Antibody Fv design against Idiomarina LolB

This site on the outer-membrane lipoprotein LolB from Idiomarina poses a mixed chemical problem. A tryptophan on a strand offers a broad, flat, largely nonpolar face, while the nearby loops and helices carry both acidic and basic side chains. A binder covering this surface has to fit the ring and also compensate the charged groups for any water it displaces.

Target sequence: MIQRRLFWVYLVVITSLTGCALPTPSEQASSTEVNQRIIDAHQQKLEQLQQWSLSGRMAVIQKQNKERDSFYINWHYQPHQQVIRFSHPLKGQLAKLTVDDSGALLTDSDDQERWAPSADALLYRLLGAAVPFEQLHHWVLGRKTNSLKSVSYHKDGTLAQSTIFHRGQNWQLNWFYDQDKVQTVTLPEQIHLESPVLLIKVQVNEWQ

Starting Fv: VH: EVQLVESGGGLVKPGGSLKLSCAASGFTIGNAFMSWVRQTPEKRLEWVAMIHNKQSFLYYPDSVKGRFTISRDNAKNTLYLQMSSLRSEDTAMYYCARGKKSPYFDYWGQGTLVTVSA VL: DIQMTQSPASQSASLGESVTITCLASQTISSRLAWYQQKPGKSPQLLIYAASNLADGVPSRFSGSGSGTKFSFKISSLQAEDFVSYYCQQYSWEPLTFGGGTKLEIK

Structure prediction before any mutation:
């Protein structure tokens, strides 16, 4: 517990000096009456995305004390390997998370390394909360997984809301899209993962 | 041609100590997940220690934490398990096990028997 | 700790039949699950990793499936040498934990 707070406190101090509030996402009505064929066609397009990079921002909000941590992210995904770099615009790289078949390794700004057999296990040790990270690479694309329950969609067939039960806790998932942006494949602008103790927001600035 | 050969098992009284060795060949133990896994007389498998890569990350379940110490000697390509404060429930066949890329075990030694009894 | 509930504990079958063994994890382990075979008096041998990938040299009659919390291991067309013990193991969370085992016996 104490070690977990020191890591996030360090990140908060840096990001708070740079003005770290994420943009308010575009509101979009959700519906349970969307044609399944439209949903399936969109999901099929998303299944073709097997390698990608994401530039954006992440916020972690601890609901108990209302502490906010935010930082820039560069997320590189390919089968069997993900690398997320967490940074500050003036200080450079703050931490690097590598997730592969061997497990999850975090290297902080002091070159201290922490390892666990999985990203979910590592994040539990660091945050004290069971974050469902292993599926997050699907959800940032708006891709449905079998673990999702009570799924609703926007009128264009994109994911809107869902829940997941993960390690004894319910998480609420919300997907937000930029309705003014022209896209060949519609991808989320922001994603929220919320539990009773934690709110995680991922803001996408650019896909590659 | 990967081989793991355990040694050092035997009969020991409760409260005693024992050091197990595992001689490895066909690979460099410093580049792999190395574990000790024991099998009880009831045939249950229990993982008891793991060491990983150059950072020497060490992992133990609560049942042996503080009593068992995993270590390695890269020059001898040998893994060790130092056991102390032994109890009757530590009686088992002790296997040395390798995880090449992940902590599932693609090679196992033949085991060394540890018996803890009065 | 993640509890691995393996069933059945024992099963009888005849040569040429198919059998299925299951493991339930007390919480999600994604696909980080391995299956082992253990012949009497021998150490375990890896059969399957990542829930569904056959290890090198393992016959195609062995297969695995599942993700999350439910996993299945199947042997198609049982051979005489297959009537031994089988174990699952999760490697998503420390401590690493094994199922209780399944002993497969010939009818």
């Amino acid at each position: 517990m104490i070690q977990r707070r020191l890591f996030w406190v360090y990140l908060v101090v840096i990001t708070s000096l740079t003005g770290c509030a994420l943009p308010t996402p575009s509101e979009q009505a959700s519906s349970t009456e969307v044609n399944q064929r439209i949903i399936d066609a969109h999901q099929q397009k998303l299944e073709q995305l097997q390698q990608w990079s994401l530039s954006g921002r992440m916020a972690v909000i601890q609901k108990q004390n209302k502490e906010r941590d935010s930082f820039y992210i560069n997320w590189h995904y390919q089968p069997h390997q993900q690398v997320i770099r967490f940074s500050h615009p003036l200080k450079g790289q703050l931490a690097k998370l590598t997730v592969d078949d061997s497990g999850a390794l975090l290297t902080d700004s002091d070159d201290q390394e922490r390892w666990a057999p999985s990203a979910d296990a590592l994040l539990y040790r660091l945050l004290g909360a069971a974050v469902p990270f292993e599926q997050l690479h699907h959800w940032v694309l708006g891709r449905k997984t079998n673990s999702l329950k009570s799924v609703s969609y926007h009128k264009d067939g994109t994911l809107a809301q869902s829940t997941i039960f993960h390690r004894g806790q319910n998480w609420q998932l919300n997907w937000f899209y930029d309705q003014d942006k022209v896209q060949t494949v519609t991808l989320p602008e922001q994603i929220h993962l919320e539990s009773p103790v934690l709110l995680i927001k991922v803001q996408v600035n650019e896909w590659q | 041609e990967v081989q793991l050969v355990e040694s050092g098992g035997g009969l020991v009284k409760p409260g005693g100590s024992l050091k197990l060795s595992c001689a490895a060949s066909g690979f460099t133990i410093g580049n792999a997940f190395m574990s000790w896994v024991r099998q009880t007389p009831e045939k249950r498998l229990e993982w008891v220690a793991m060491i990983h890569n150059k950072q020497s990350f060490l992992y133990y379940p609560d049942s042996v934490k503080g009593r068992f110490t995993i270590s390695r000697d890269n020059a001898k390509n040998t893994l060790y398990l130092q056991m102390s404060s032994l109890r009757s429930e530590d009686t088992a066949m002790y296997y040395c096990a390798r995880g090449k890329k992940s902590p599932y075990f693609d090679y196992w030694g033949q085991g060394t028997l540890v018996t803890v009894s009065a | 700790d993640i509890q691995m509930t393996q069933s059945p504990a024992s099963q009888s079958a005849s040569l040429g039949e198919s059998v299925t063994i299951t493991c339930l994890a007390s919480q999600t382990i994604s696909s980080r699950l391995a299956w082992y075979q253990q012949k009497p008096g021998k150490s375990p041998q890896l059969l399957i990793y990542a829930a569904s990938n056959l290890a090198d040299g393992v016959p195609s009659r062995f297969s695995g499936s599942g993700s999350g919390t439910k996993f299945s291991f199947k042997i198609s067309s049982l051979q005489a040498e297959d009537f031994v013990s089988y174990y699952c193991q999760q490697y998503s969370w420390e401590p690493l934990t094994f199922g209780g085992g399944t002993k497969l016996e010939i009818k």

All structures and binding effects described here are computed, and none is measured. Numbering is sequential along each chain, without an antibody numbering scheme. Binder residues are marked VH or VL, and unmarked residues belong to the target. The parent sequence is the best design so far.

In the starting model, VH F33, VH M50, VH H52, VH F57 and VH Y59 gather around W115. On the light-chain side, VL S92 hydrogen-bonds to S118, VL W93 lies against D120, A121, Y124 and R167, and VL E94 forms a salt bridge with R125.

Step 1. For the VH F33L + VH Y59V variant, predicted affinity relative to the parent sequence falls steeply. In the parent, VH F33 in CDR-H1 rests against target S102 and W115, while VH Y59 in CDR-H2 touches W115 and hydrogen-bonds to its backbone. The variant cannot be placed reliably, so its contacts are unknown. Smaller aliphatic side chains may cover the tryptophan poorly. Neither swap is kept.

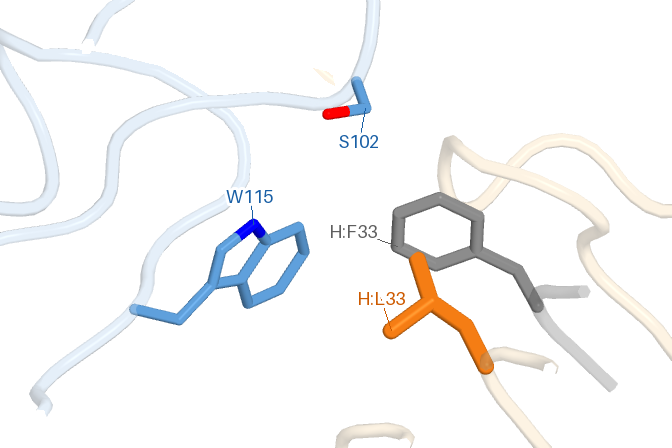
VH F33L beside target S102 and W115, with the old side chain in gray, the new one in orange and target residues in blue. Here and below, any dashes link polar atoms that lie close in one sampled model; only those that persist from model to model count as bonds in the text.

Step 2. Swapped into the parent sequence, VH F33E + VH P103L severely impairs modelled binding. The first swap replaces the ring beside W115 with a carboxylate. The second removes a CDR-H3 proline that only grazes target S102 and P117. No trustworthy complex emerges. Burying a charge or relaxing the loop could each be responsible, and the parent stands.

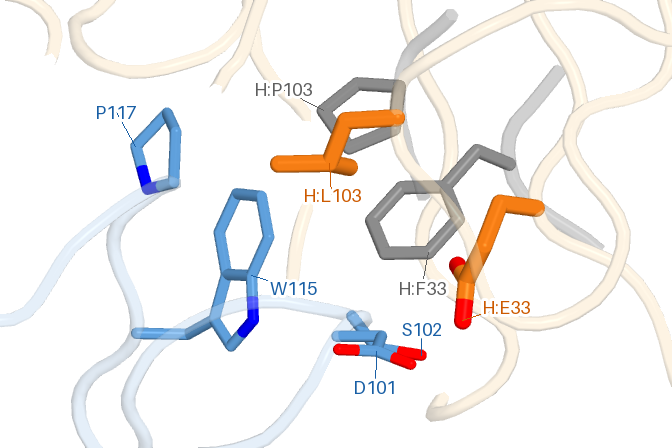
VH P103L and VH F33E with target D101, S102, W115 and P117.

Step 3. VH M50L + VH H52M + VL W93Q, when placed in the parent sequence, shifts predicted binding unfavorably. Both new CDR-H2 residues still touch W115. In CDR-L3, VL Q93 hydrogen-bonds to R167 but gives up the tryptophan's broad packing. VL R32 trades its bonds to the D101 and P117 backbones for a salt bridge with E134, and VL S92 loses its side-chain bond to S118. The light-chain losses may explain the result, and the set is dropped.

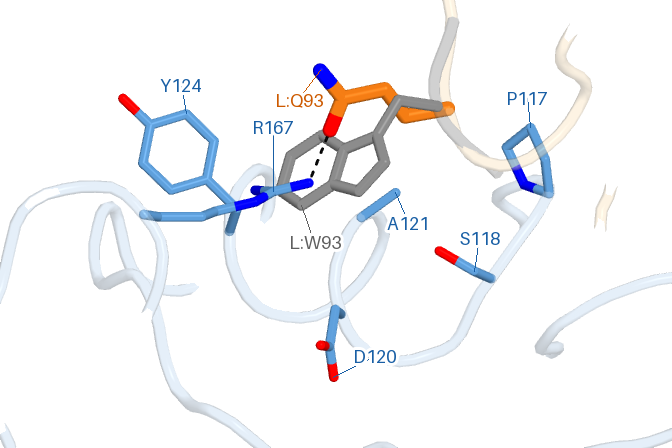
VL W93Q among target D120, A121, Y124 and R167.

Step 4. Scored VH P103E + VL S92I. Predicted verdict: a large loss. VL S92 bonds to loop residue S118 through both backbone and side chain, and isoleucine replaces its hydroxyl with branched bulk. VH E103 brings an acid toward the loop carrying D101. Crowding and repulsion are plausible, but the variant has no dependable pose in which to check them. The parent is unchanged.

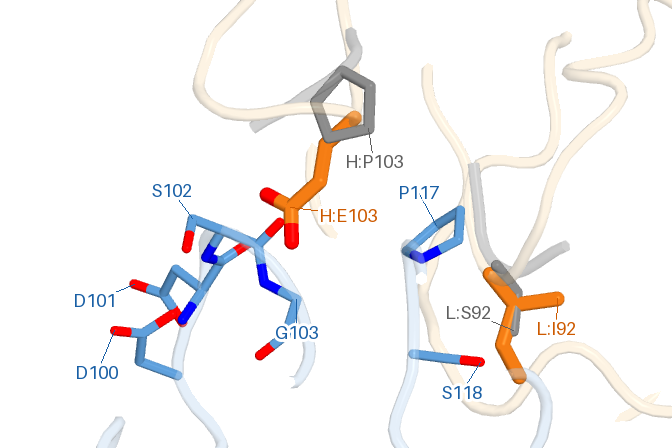
VL S92I and VH P103E laid onto the earlier design's pose, near target D101, S102, P117 and S118.

Step 5. If the binder takes on VH Q55R + VH K101R + VL E94V, its engagement with the target is expected to be enhanced. VH Q55 in CDR-H2 hardly reaches E113, whereas arginine lies along strand residues L105 and E113 and forms a salt bridge with the latter. VH R101 stays as peripheral as the lysine was. VL V94 gives up the R125 salt bridge and settles against P117, while VL R32 exchanges its D101 backbone bond for pairing with E134. The new ion pairs probably help, though no swap is isolated. All three enter the parent sequence.

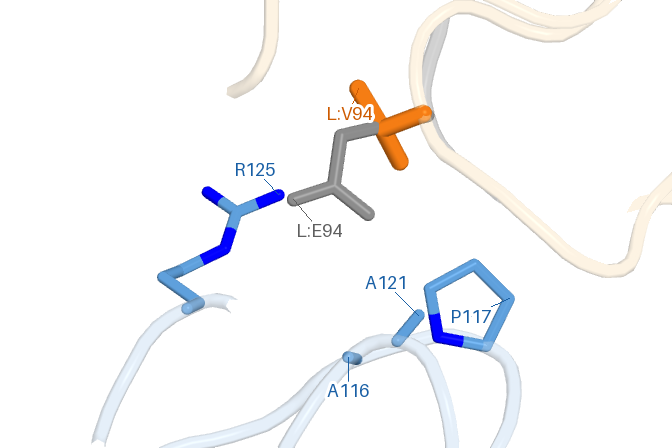
VL E94V with target A116, P117, A121 and R125.

Step 6. The modelled grip of the VL T28Y + VL R32W variant loosens. In CDR-L1, VL T28 only brushes H166, while tyrosine reaches Y124 and R167 and bonds through its backbone to R125. VL W32 touches P117 in place of the arginine's S118 contact and E134 salt bridge. The pose shifts, taking VH M50 off W115 and bringing VH R55 near the like charge of K96. That disruption seems to outweigh the added packing, and both swaps are discarded.

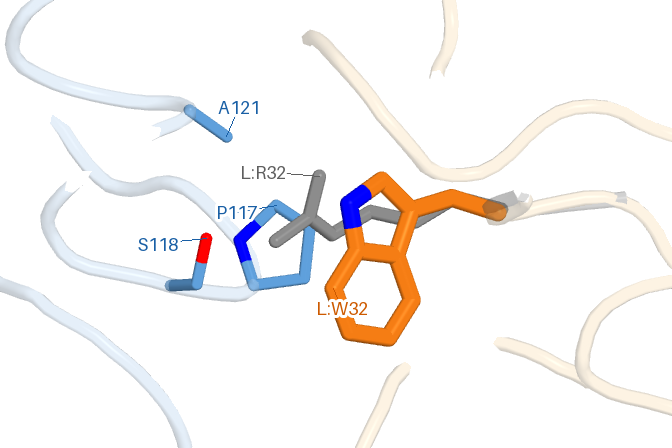
VL R32W near target P117, S118 and A121, with the old binder laid onto the new pose.

Step 7. For the VL T28D + VL W93I variant, computed affinity falls. VL D28 finds no lasting partner, and VL I93 keeps only A121 from the patch that tryptophan covers. VL Q27 also stops packing against R167, and VH H52 loses a hydrogen bond to W115. Losing contact without a compensating interaction is the likely cost. The parent stays.

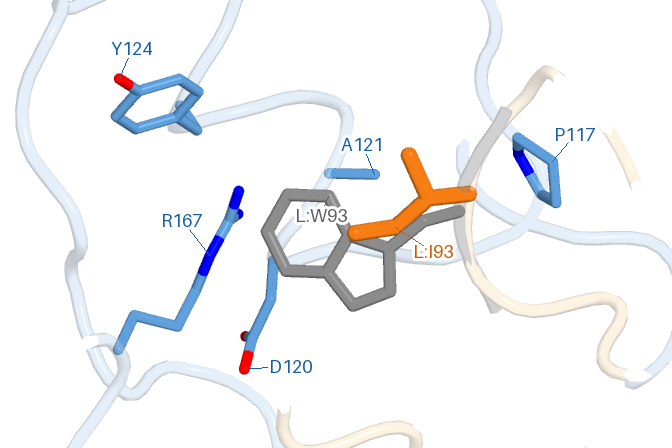
VL W93I facing target D120, A121, Y124 and R167.

Step 8. Swapped into the parent sequence, VH F33M + VH Y59F leaves predicted binding about the same. Both new side chains still lie against W115, although the contact with target S102 and the hydrogen bond to the W115 backbone disappear. This suggests that covering the tryptophan matters more than the tyrosine hydroxyl does. The pair is not carried forward.

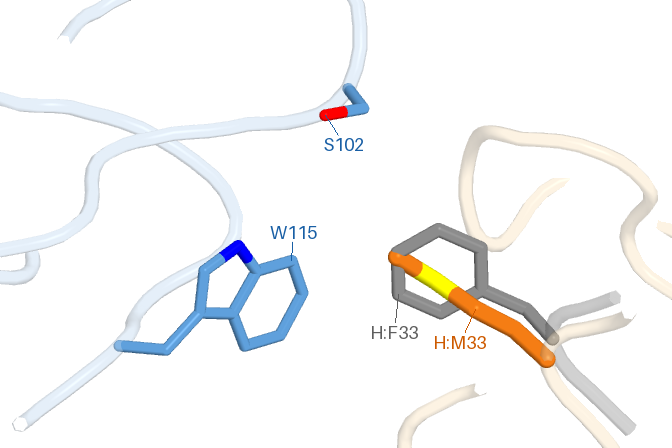
VH F33M next to target S102 and W115.

Step 9. VH H52W + VL T28H, when placed in the parent sequence, shifts computed binding unfavorably. VH W52 still touches W115 but lacks the histidine's hydrogen bond to it. VL H28 meets Q135 in place of a glancing contact with H166. The compact, polar histidine may suit VH position 52 better, but the two effects cannot be separated. Neither swap is retained.

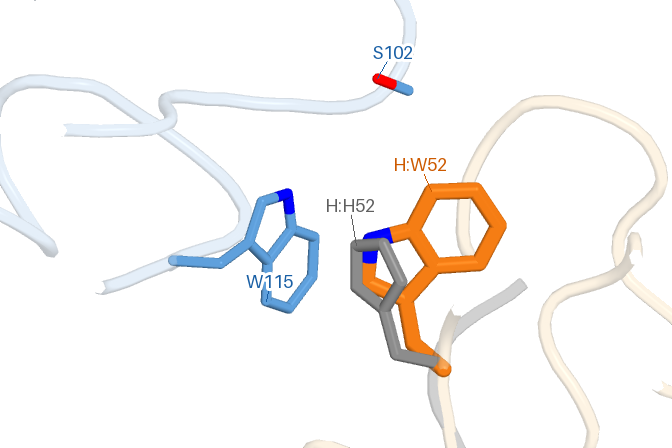
VH H52W alongside target S102 and W115.

Step 10. Scored VH F33Y + VL S92A. Predicted verdict: a heavy loss. One swap adds a hydroxyl to the ring beside target S102 and W115, and the other removes the hydroxyl that bonds to S118. These small changes leave no credible binding pose, so the contacts cannot say which matters. The parent carries on.

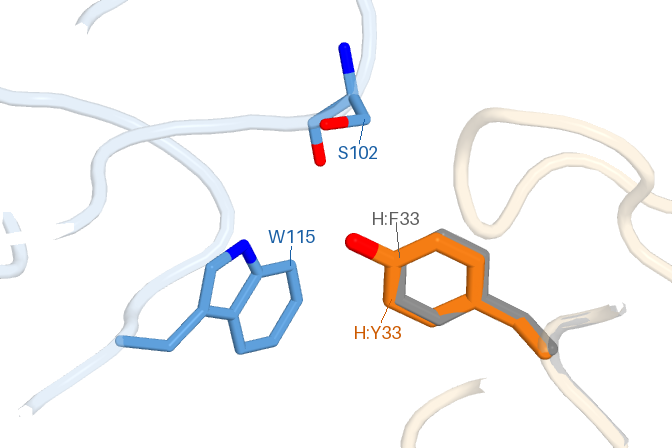
VH F33Y laid onto the earlier design's pose, with target S102 and W115.

Step 11. If the binder takes on VH N53K + VL S30Y, its engagement is predicted to be enhanced. VL S30 in CDR-L1 scarcely meets E134, but tyrosine spans helical residues D120, E134 and Q135 and hydrogen-bonds to D120. VH position 53 goes from no stable contact to skimming target S102, and VH F57 picks up R114. The tyrosine, a broad ring with a donor for the acid, looks like the main contributor, although it is not tested alone. Both swaps join the parent sequence.

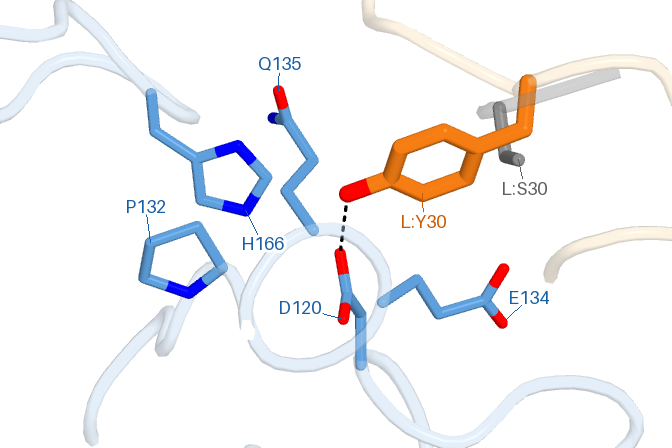
VL S30Y among target D120, P132, E134, Q135 and H166.

Step 12. The predicted grip of the VH F33L + VH Y59M variant loosens sharply. Both residues still touch W115, but the target S102 contact and the W115 backbone bond go. VL W93 also leaves Y124, while VH P103 gains P117. Step 8 tolerates the same local losses, so the contacts do not explain the size of this drop. Side-chain shape, including a ring at VH position 59, may be the difference. The pair is rejected.

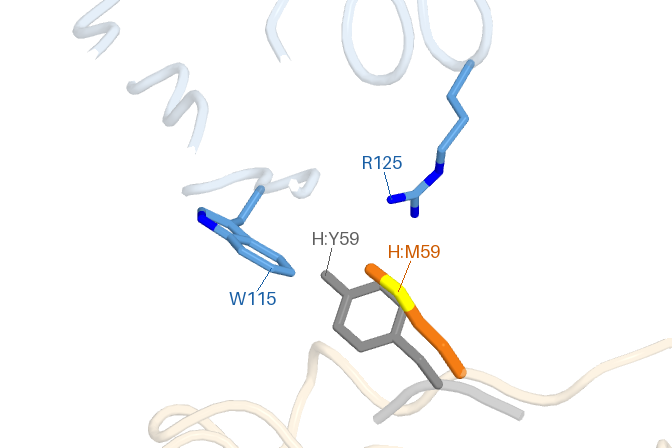
VH Y59M with target W115 and R125.

Step 13. For the VH K53Y + VH R55P + VL Y30S variant, modelled affinity falls. VH Y53 remains at the fringe of target S102. VH P55 loses the L105 packing and the E113 salt bridge, and VL S30 retreats to a faint contact with E134. This fits the proposed value of VH R55 and VL Y30 without dividing the cost between them. The parent holds.

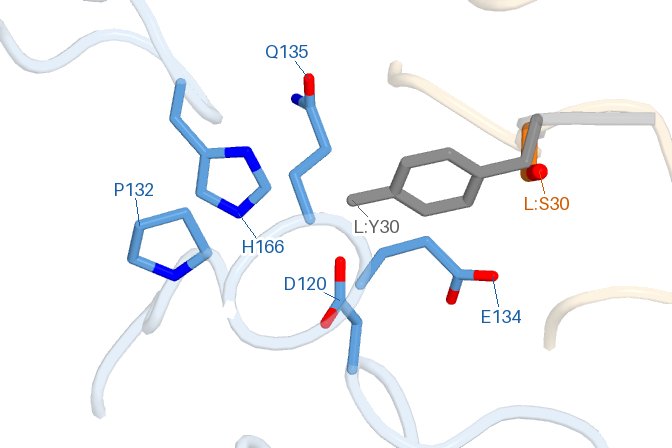
VL Y30S opposite target D120, E134 and Q135.

Step 14. Swapped into the parent sequence, VH F57P + VH Y59W greatly impairs predicted binding. VH F57 stretches across L105, E113, R114 and W115, whereas proline makes no persistent contact and may distort CDR-H2. VH W59 touches W115 and R125 but lacks the backbone hydrogen bond. Uncovering the strand surface is probably the larger problem. Both swaps are dropped.

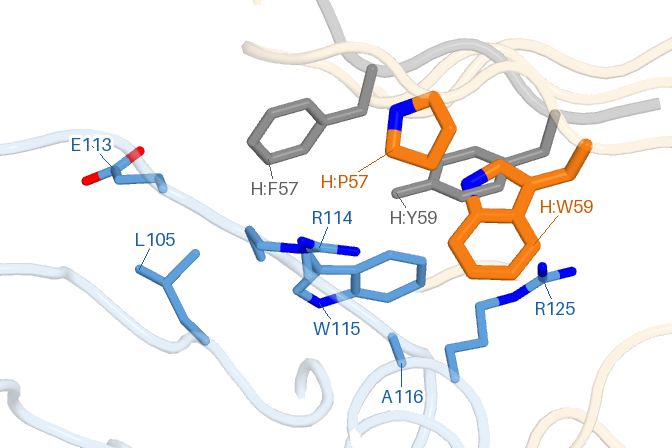
VH Y59W and VH F57P with target L105, E113, R114, W115 and R125.

Step 15. VH F33Y + VH S102L, when placed in the parent sequence, shifts modelled binding very unfavorably. VH S102 in CDR-H3 hydrogen-bonds to the D101 backbone, which a leucine side chain cannot do. The variant's placement is too uncertain to read contacts from. As in step 10, tyrosine at VH position 33 accompanies the loss of a bonding serine, so its own effect remains unresolved. The parent is kept.

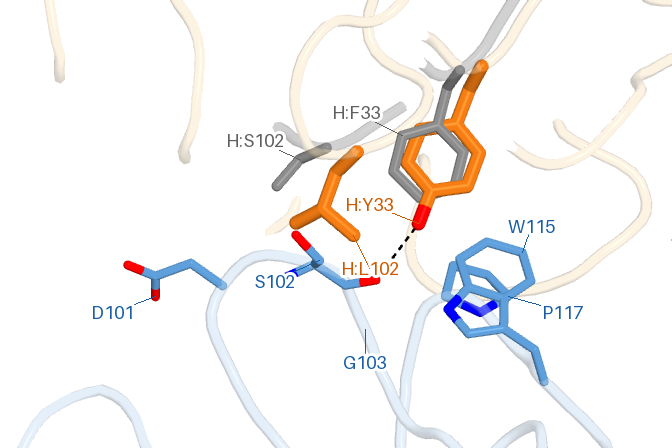
VH S102L and VH F33Y near target D101, S102, W115 and P117.

Step 16. Scored VH K100E + VL W93D. Predicted verdict: a gain. VL D93 keeps only A121 from the tryptophan's patch but forms a salt bridge with helical R125, which also gains a hydrogen bond to the VL V94 backbone. VH F57 releases R114, and VL R32 loses its P117 backbone bond. Charge pairing may repay the lost packing in a way that glutamine and isoleucine cannot. VH position 100 has no stable contact before or after, though an indirect effect is possible. Both swaps pass into the parent sequence.

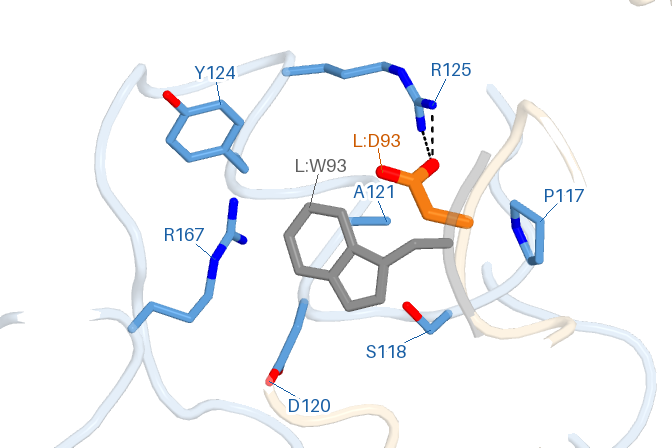
VL W93D among target D120, A121, Y124, R125 and R167.

Step 17. If the binder takes on VH F57Y + VH S102I, its engagement is expected to be impaired. VH Y57 hydrogen-bonds to E113 but leaves L105 and W115. VH I102 trades the D101 backbone bond for packing against target S102 and P117. New hydrogen bonds form to target S102, yet VH R55 loses its packing and VH Y59 its bond to the W115 backbone. The added polar contacts apparently cannot offset poorer coverage of the strands. Neither swap is adopted.

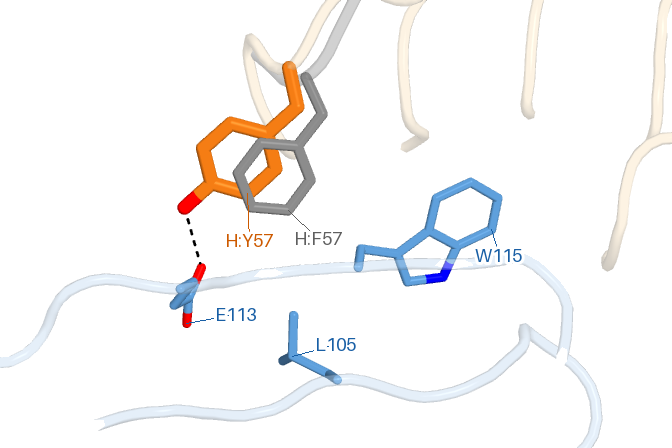
VH F57Y beside target L105, E113 and W115.

The best design overall is the parent sequence from step 16, predicted to bind far better than the start and modelled with a confident interface. It carries VH N53K + VH Q55R + VH K100E + VH K101R + VL S30Y + VL W93D + VL E94V.

Final Fv: VH: EVQLVESGGGLVKPGGSLKLSCAASGFTIGNAFMSWVRQTPEKRLEWVAMIHKKRSFLYYPDSVKGRFTISRDNAKNTLYLQMSSLRSEDTAMYYCARGERSPYFDYWGQGTLVTVSA VL: DIQMTQSPASQSASLGESVTITCLASQTIYSRLAWYQQKPGKSPQLLIYAASNLADGVPSRFSGSGSGTKFSFKISSLQAEDFVSYYCQQYSDVPLTFGGGTKLEIK

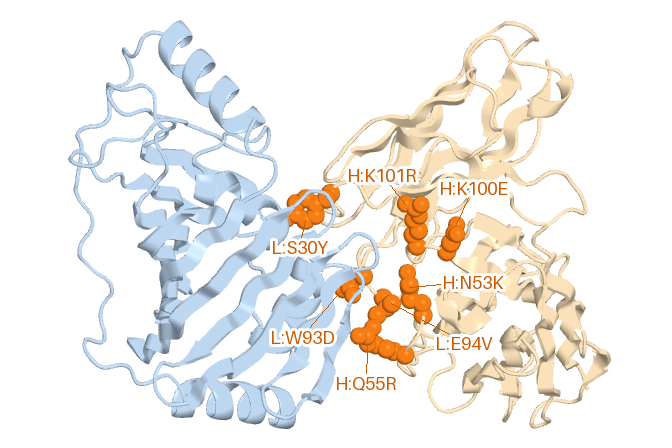
The whole final complex, with the target in pale blue, the binder in pale orange and side chains that differ from the start as orange spheres.

For this target, the predictions favor a close-fitting, largely aromatic enclosure of W115, built from VH F33, VH M50, VH H52, VH F57 and VH Y59, with VH M33 and VH F59 tolerated as a pair. Around it they favor complementary charges: VH R55 for E113, VL R32 for E134 and VL D93 for R125. The preferred design also lays VL Y30 across D120, E134 and Q135, sets the small nonpolar VL V94 against P117, and keeps VH S102 and VL S92 as small polar residues facing the target loops.

The predictions disfavor designs that put proline at VH position 55 or 57, leucine, glutamate or tyrosine at VH position 33, or a nonaromatic residue at VH position 59. The same goes for replacing either loop-facing serine with a nonpolar residue, or shrinking VL position 93 without supplying a charge partner for R125. Because every step combines swaps, these preferences for single positions remain inferences.